# Side-chain changes in a minibinder against a putative bacterial nucleotidyltransferase

Target, a putative nucleotidyltransferase from bacteria: MPSNLPSTHSELLERVCNAVTSDDRFIALLIGGSYIHGGLDEHSDLDFVLVVEEKHYADVMATRVDFAQAIGGLISAFTGEHVGEPRLLICLYGPPLVHVDLKFVLASDLDHQIERRAILFARNPDEIEKRVLAGSVLWPNHSSE

Starting binder: MEREEINSMLKYAIKILVKFIAKLAIEFARVASDGDDGDEEERKKKLKRILSMFMEILKAFIKYFEVVKEERRKEEQ

This is the structural model for those sequences.
């Protein structure tokens, strides 16, 4: 946990973590973006990746707005900005405004990620860490040179 | 004093809205200029979806602005 989070973001992050860890349909929670790169302030977004157990994926996707609402403080939400991307829910929490991205994925999707992410929660940490590291290693080996 | 805080929240929300609009405008331009594969129907479909996302984003932020303004009104009463 970064030590310099604004209180609004810290409280929302905790609510997201609690909502995911208390729901047995989720097997991991990852975070990226400004959180990983440092300098997160009261104007930063929170970019979450929610790893969903395959047998629950369809149900989670069908009820994701209800899930976002249950976190607390949701004002509005809209679907992702990519063409036909059903995995992303863009959420506005507040006031004050905190922009939150909730991206719902399968564990297999982690093998193809091109962005580094931190693990906030995992039911099987060894398996999730393995998949996150696999994506990270491939990406730096192709771009670092 | 509270009015100044609410105005600051609205200015910040407008900045975030502008960031989303800019991201979508860049994506729109990219899709509009991607013509070498030659599928006009698929390109039109993508452009229409991006325009629909502009509308969704605007609606979401209008709702946020209404909530903030209603909160200010209640506090002033």

Nothing here was measured: all structures and effects on binding are a model's predictions.

## The face over target F78 and L92, and its margins

The mutant combining F20Q, L24K and F61V came out far behind the starting design, the initial template, in the prediction. Binder F20, on helix 1, had rested against target F78, I90 and H99, and binder F61, on helix 2, against target L92. L24 had no lasting contact with the target. The mutant could not be placed reliably. Removing two aromatic rings from a largely nonpolar patch was a likely cause, although the changes could not be judged separately.

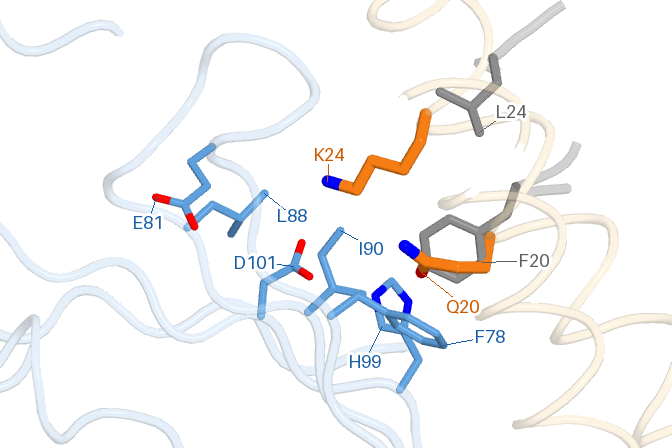
F20Q and L24K near target F78, I90 and H99, with old side chains in gray, new ones in orange and target residues in blue. Only one of the repeated predictions is pictured each time, with dashes for its possible hydrogen bonds; the text counts only contacts that most of the models share.

F61W alone was disfavored by the calculation. Phenylalanine had fitted against target L92, whereas tryptophan left the binder's position uncertain. Both are aromatic, so the larger ring's size or shape was probably at fault.

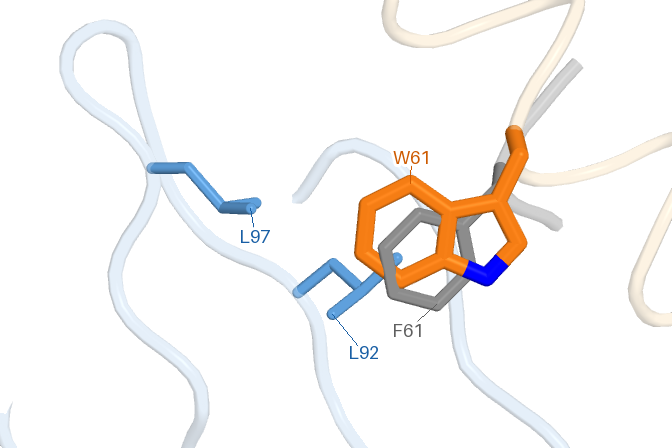
F61W beside target L92 and L97.

K23A left predicted binding about the same, and the template was retained. The helix 1 lysine had no regular partner on the target, and alanine only grazed target H82, so little was given up or gained.

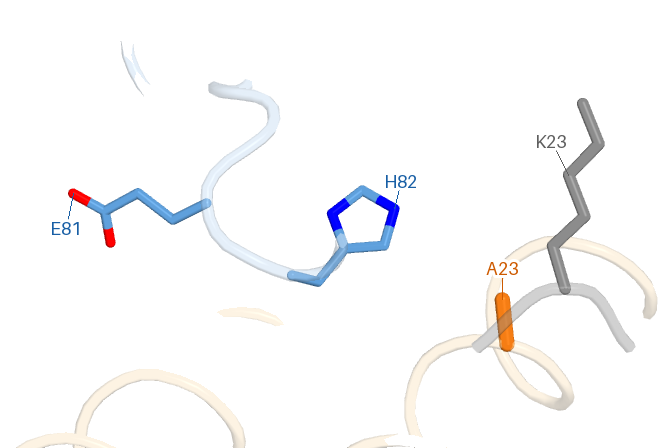
K23A near target E81 and H82.

Predicted binding was weaker with K46M, R49Y and E56S together, all on helix 2. Binder K46 and R49 had made no persistent target contact, and E56 had only brushed target F78 and T79. These sparse contacts did not explain why the mutant lacked a dependable binding mode. The loss of three charged, helix-friendly residues may have mattered.

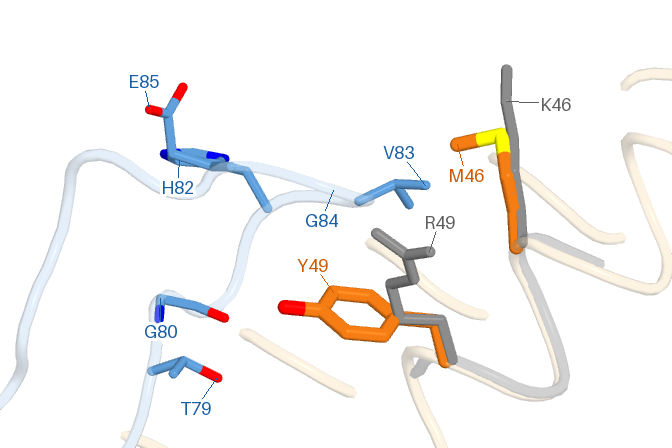
R49Y and K46M, overlaid on the template's pose, near target T79, H82 and E85.

I57A made a poorer predicted binder. The helix 2 isoleucine had leaned on the ring of target F78, and with alanine no clear arrangement emerged. A lone methyl group was probably too short to cover that ring.

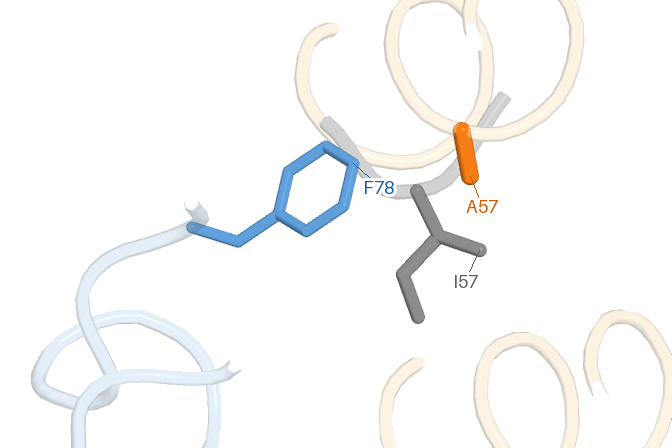
I57A opposite target F78.

The combination of M9V, M53F and A60S was computed to be unfavorable. In the template, binder M9 met target P96 and M53 met target E81, while A60 lay against target F78 and formed a backbone hydrogen bond to target S76. The mutant's placement was unreliable. A shorter side chain at 9, a rigid ring at 53 or a hydroxyl at 60 could each have disturbed the fit.

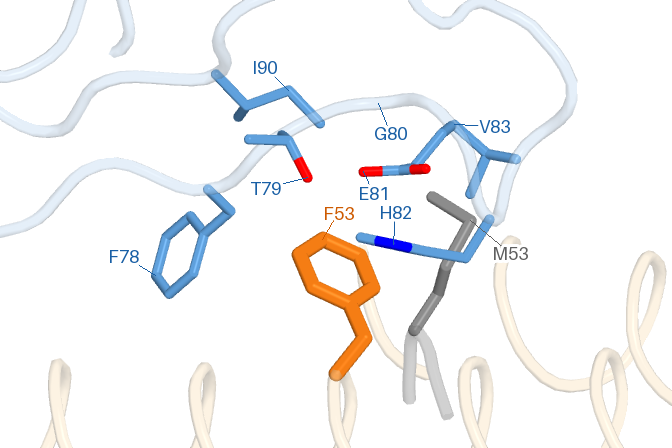
M53F among target F78, T79, E81 and H82.

E56T, K63R and Y64K together gave much weaker predicted binding. Binder Y64 had packed against target I75, P95 and L97 and hydrogen-bonded to the L97 backbone. Binder K63 had contacted target I75 and bonded to its backbone, while E56 was peripheral. No trustworthy complex was obtained. Putting a charged lysine in place of a ring among nonpolar residues was the most plausible cause, though it was not isolated.

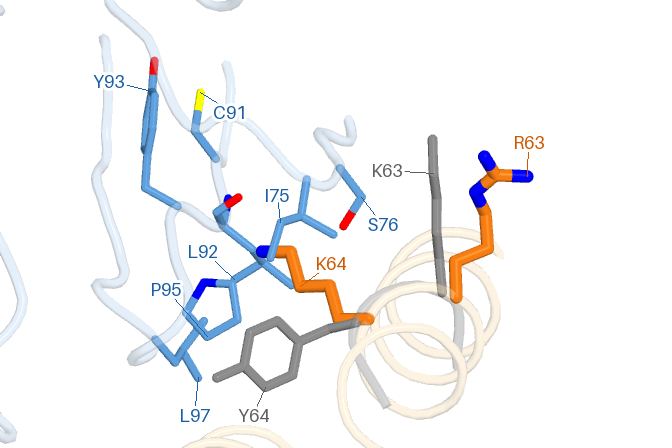
Y64K and K63R, superposed on the template's pose, near target I75, P95 and L97.

K23Y came out behind in the prediction, with no well-defined position on the target. The lysine had no stable contact to lose, and alanine had been tolerated. The bulky ring may therefore have been the problem, but the contacts did not show why.

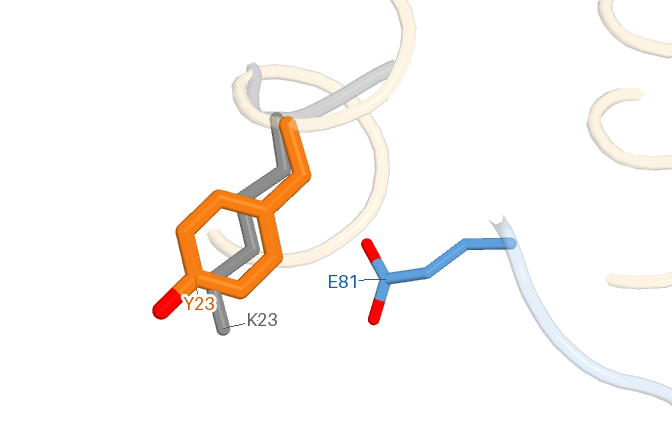
K23Y, placed on the template's pose, near target E81.

## Target L97 and the neighboring strands

The calculation disfavored the helix 1 mutant carrying Y12A, A13L and I16Y. Binder Y12 had lain against target H43 and L97 and hydrogen-bonded to the H43 backbone. Binder I16 had also rested on target L97, which A13 only skimmed. The mutant did not settle convincingly on the target. It had lost the tyrosine's ring and hydroxyl while gaining bulk near L97, and either could have been responsible.

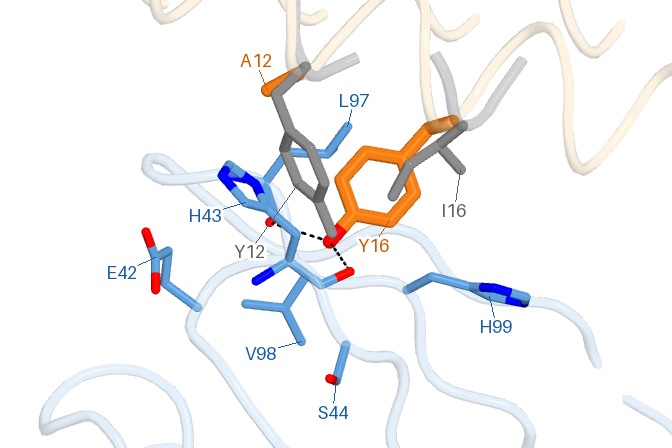
I16Y and Y12A near target H43, L97 and H99.

I57M made no appreciable difference to the prediction and was not carried forward. Methionine packed on target F78 as isoleucine had. Taken with I57A, this suggested that the position needed nonpolar reach but not a branched shape.

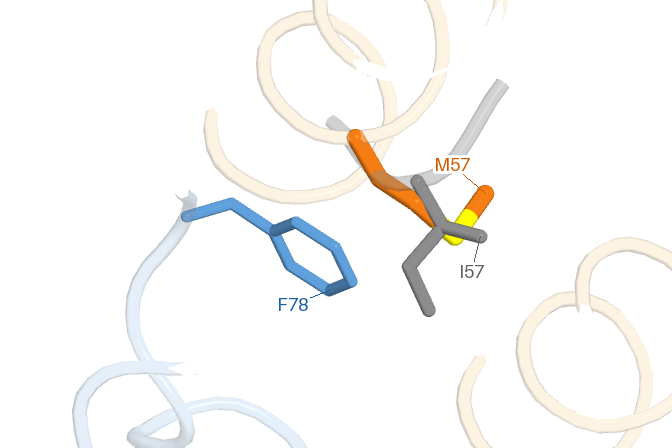
I57M opposite target F78.

Y64W was a poorer predicted binder than the template. Tyrosine had fitted among target I75, P95 and L97, with a hydrogen bond to the L97 backbone, but the tryptophan mutant had no reliable pose. Its ring is wider and lacks the hydroxyl, so aromatic character alone seemed insufficient.

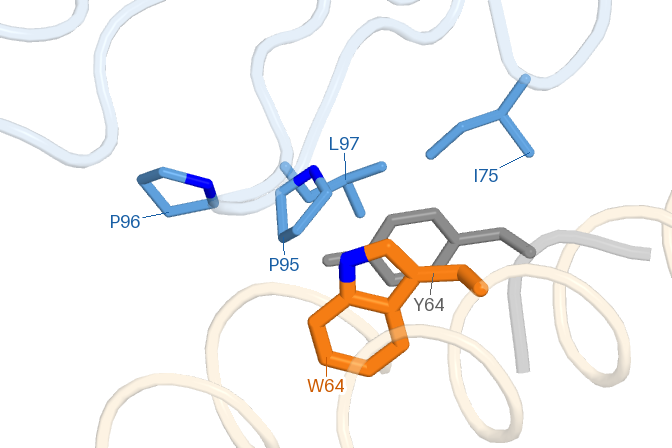
Y64W among target I75, P95 and L97.

With A60L, predicted binding was weaker. Alanine had sat close enough to the target to bond to S76 through the backbone while touching F78. Leucine left the docking uncertain, probably because its bulk held helix 2 away from the strand.

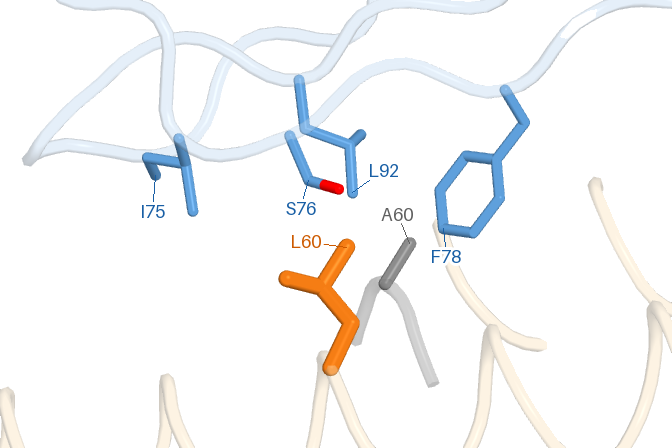
A60L near target S76, F78 and L92.

F61V by itself was computed to be unfavorable. Phenylalanine had reached target L92, whereas the shorter valine gave no credible placement. With both a smaller and a larger residue behind, the site appeared selective for size. The penalty was milder than in the first mutant, suggesting that F20Q, L24K or both had added to that loss.

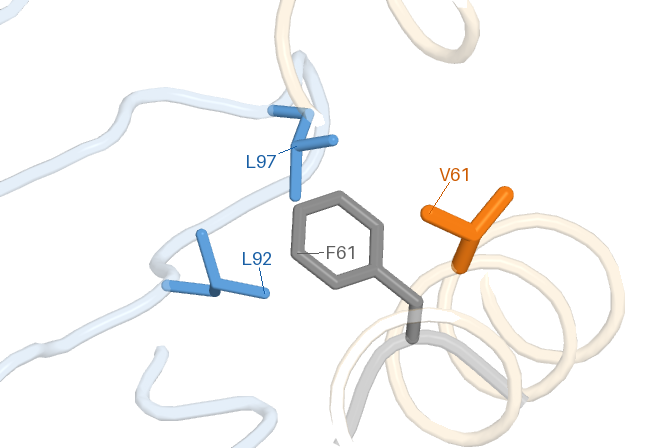
F61V beside target L92 and L97.

## The H99 side of the site and the S76 strand

F20H came out far ahead in the prediction and became the template. Phenylalanine had offered only packing, against target F78, I90 and H99. Histidine still packed on F78 and I90, and it formed hydrogen bonds to target H82 and H99. A flat ring with polar nitrogens seemed well matched to a nonpolar patch bordered by histidines. The glutamine tried earlier was also polar but had no ring, and it had been accompanied by other changes.

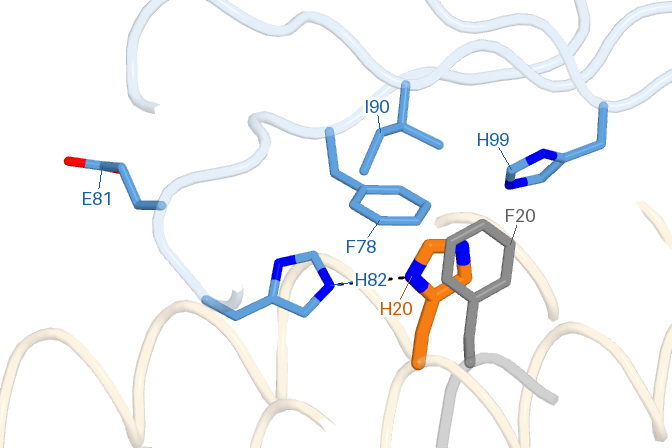
F20H among target F78, H82, I90 and H99.

On this template, I16A was about neutral in the calculation and was not adopted. The isoleucine, which now rested on target H99, gave way to an alanine with no sustained target contact. Binder Y12 gained a hydrogen bond to target D45, which may have offset the lost packing.

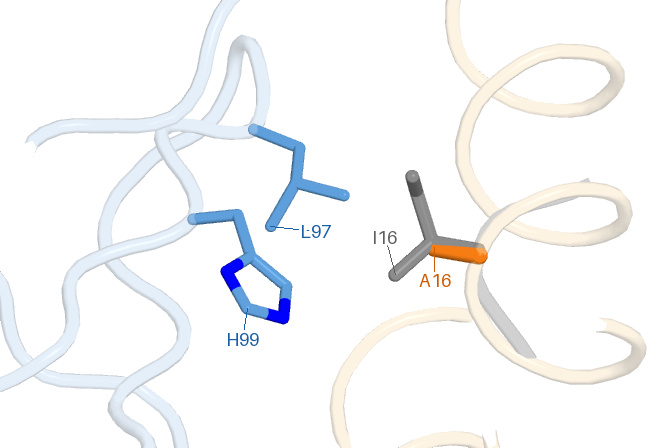
I16A near target L97 and H99.

A60G weakened predicted binding. Glycine kept the backbone hydrogen bond to target S76 but lost the contact with target F78. New packing of binder I16 on target L97 and binder H20 on target H99 did not compensate. Alanine's methyl group apparently filled a small space that leucine had overfilled, and glycine may also have made the helix less stable.

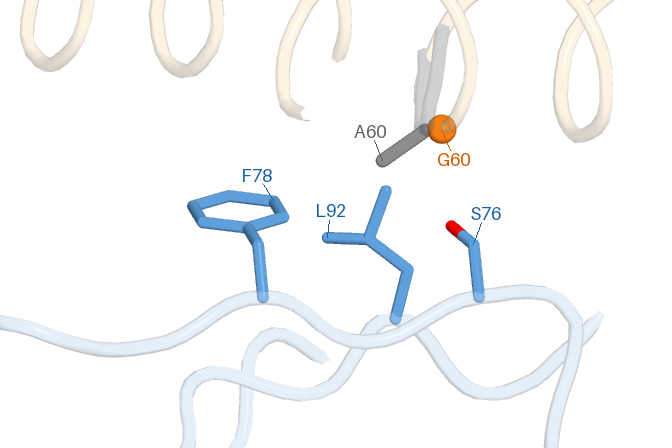
A60G near target S76, F78 and L92.

K19R was favored by the calculation and joined F20H in the template. The helix 1 lysine had no consistent target partner, whereas arginine formed a salt bridge with target D45. Binder H20 also gained packing against target H99. Since the charge was unchanged, the benefit probably came from arginine's longer reach and its broad guanidinium group, which pairs well with a carboxylate.

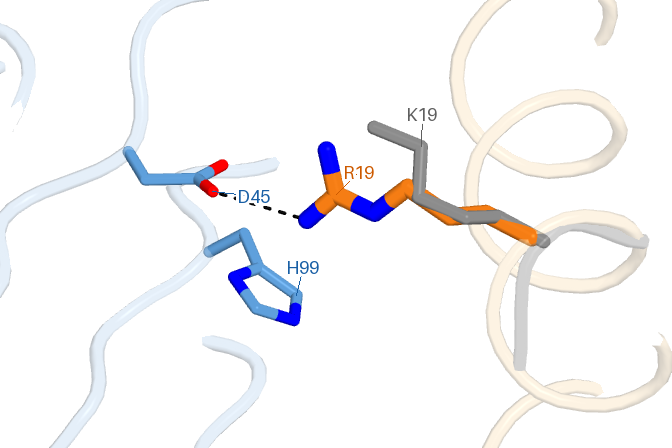
K19R near target D45 and H99.

Predicted binding was stronger with A13G, I16L and E75A together, and all three were carried forward. Binder L16 packed on target L97 as well as H99, where isoleucine had met only H99. Binder G13 grazed target L97 as alanine had, and binder position 75 had no steady target contact before or after. Elsewhere, binder R19 gained a hydrogen bond to target H99, and binder K63 gained packing on target S76 while losing its bond to the target I75 backbone. Binder M9 lost contact with target P95 and P96. Leucine's wider coverage was a plausible contributor, but no single change could be credited.

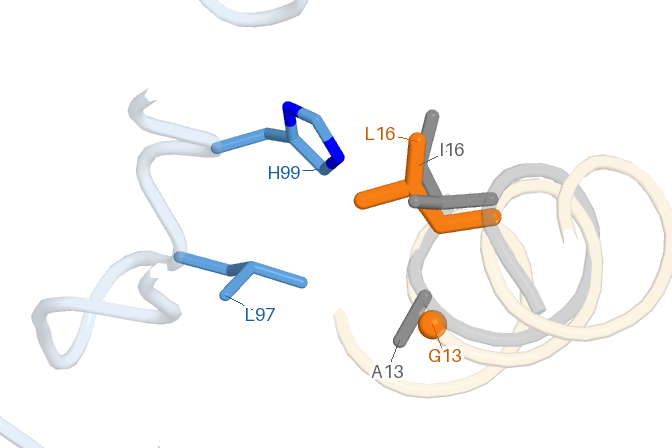
I16L and A13G near target L97 and H99.

K63A came out roughly level with the template in the prediction and was not kept. The helix 2 lysine had lain against target S76, while alanine made only glancing contact with target I75 and S76. The long side chain evidently added little there.

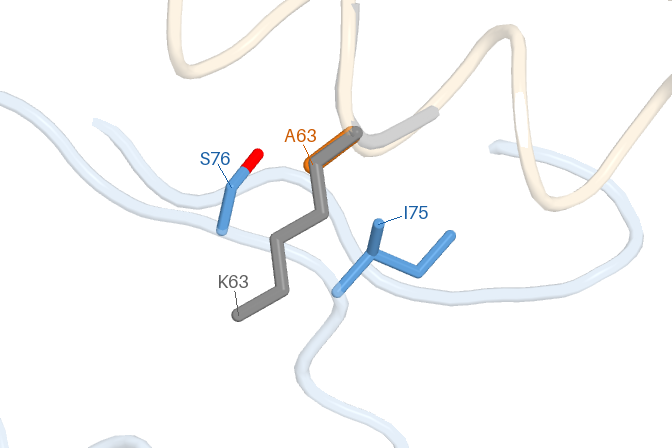
K63A near target I75 and S76.

## The interface as a whole

The best design carried A13G, I16L, K19R, F20H and E75A. It came out far ahead of the starting binder in the prediction, with a confidently modelled interface.

Final binder: MEREEINSMLKYGIKLLVRHIAKLAIEFARVASDGDDGDEEERKKKLKRILSMFMEILKAFIKYFEVVKEERRKAEQ

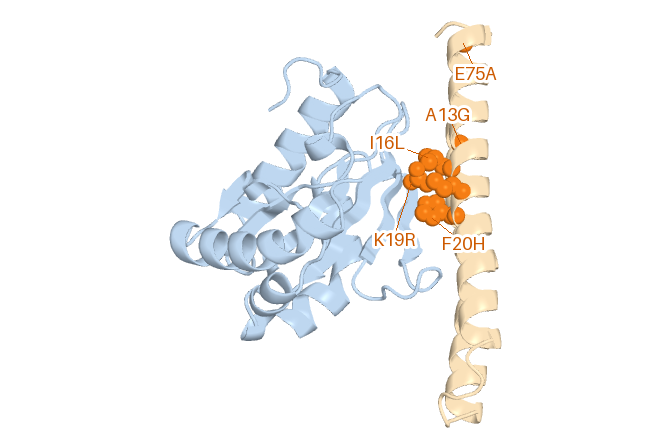
The final complex, with the target in pale blue, the binder in pale orange and side chains that differ from the start as orange spheres.

The predictions favored close nonpolar packing over the target's strands, bordered by specific polar contacts. On binder helix 1, the largest gain came from histidine at 20, which packed on target F78 and I90 while hydrogen-bonding to target H82 and H99. Arginine was preferred to lysine at 19, where it paired with target D45. Binder Y12 and L16 covered target L97, although neither was tested alone and alanine at 16 was tolerated.

On helix 2, the calculation favored isoleucine or methionine at 57 and alanine at 60, both against target F78. It also favored phenylalanine at 61 against target L92 and tyrosine at 64 against target I75 and L97. In the final model, binder M53 lay across target F78, T79, E81 and H82, and binder R49 formed a salt bridge with target E81, but their individual value was not established.

The predictions argued against added bulk at binder positions 23, 60, 61 and 64, and against smaller side chains at 57, 60 and 61. The lysines at 23 and 63 could each be trimmed to alanine with little computed effect.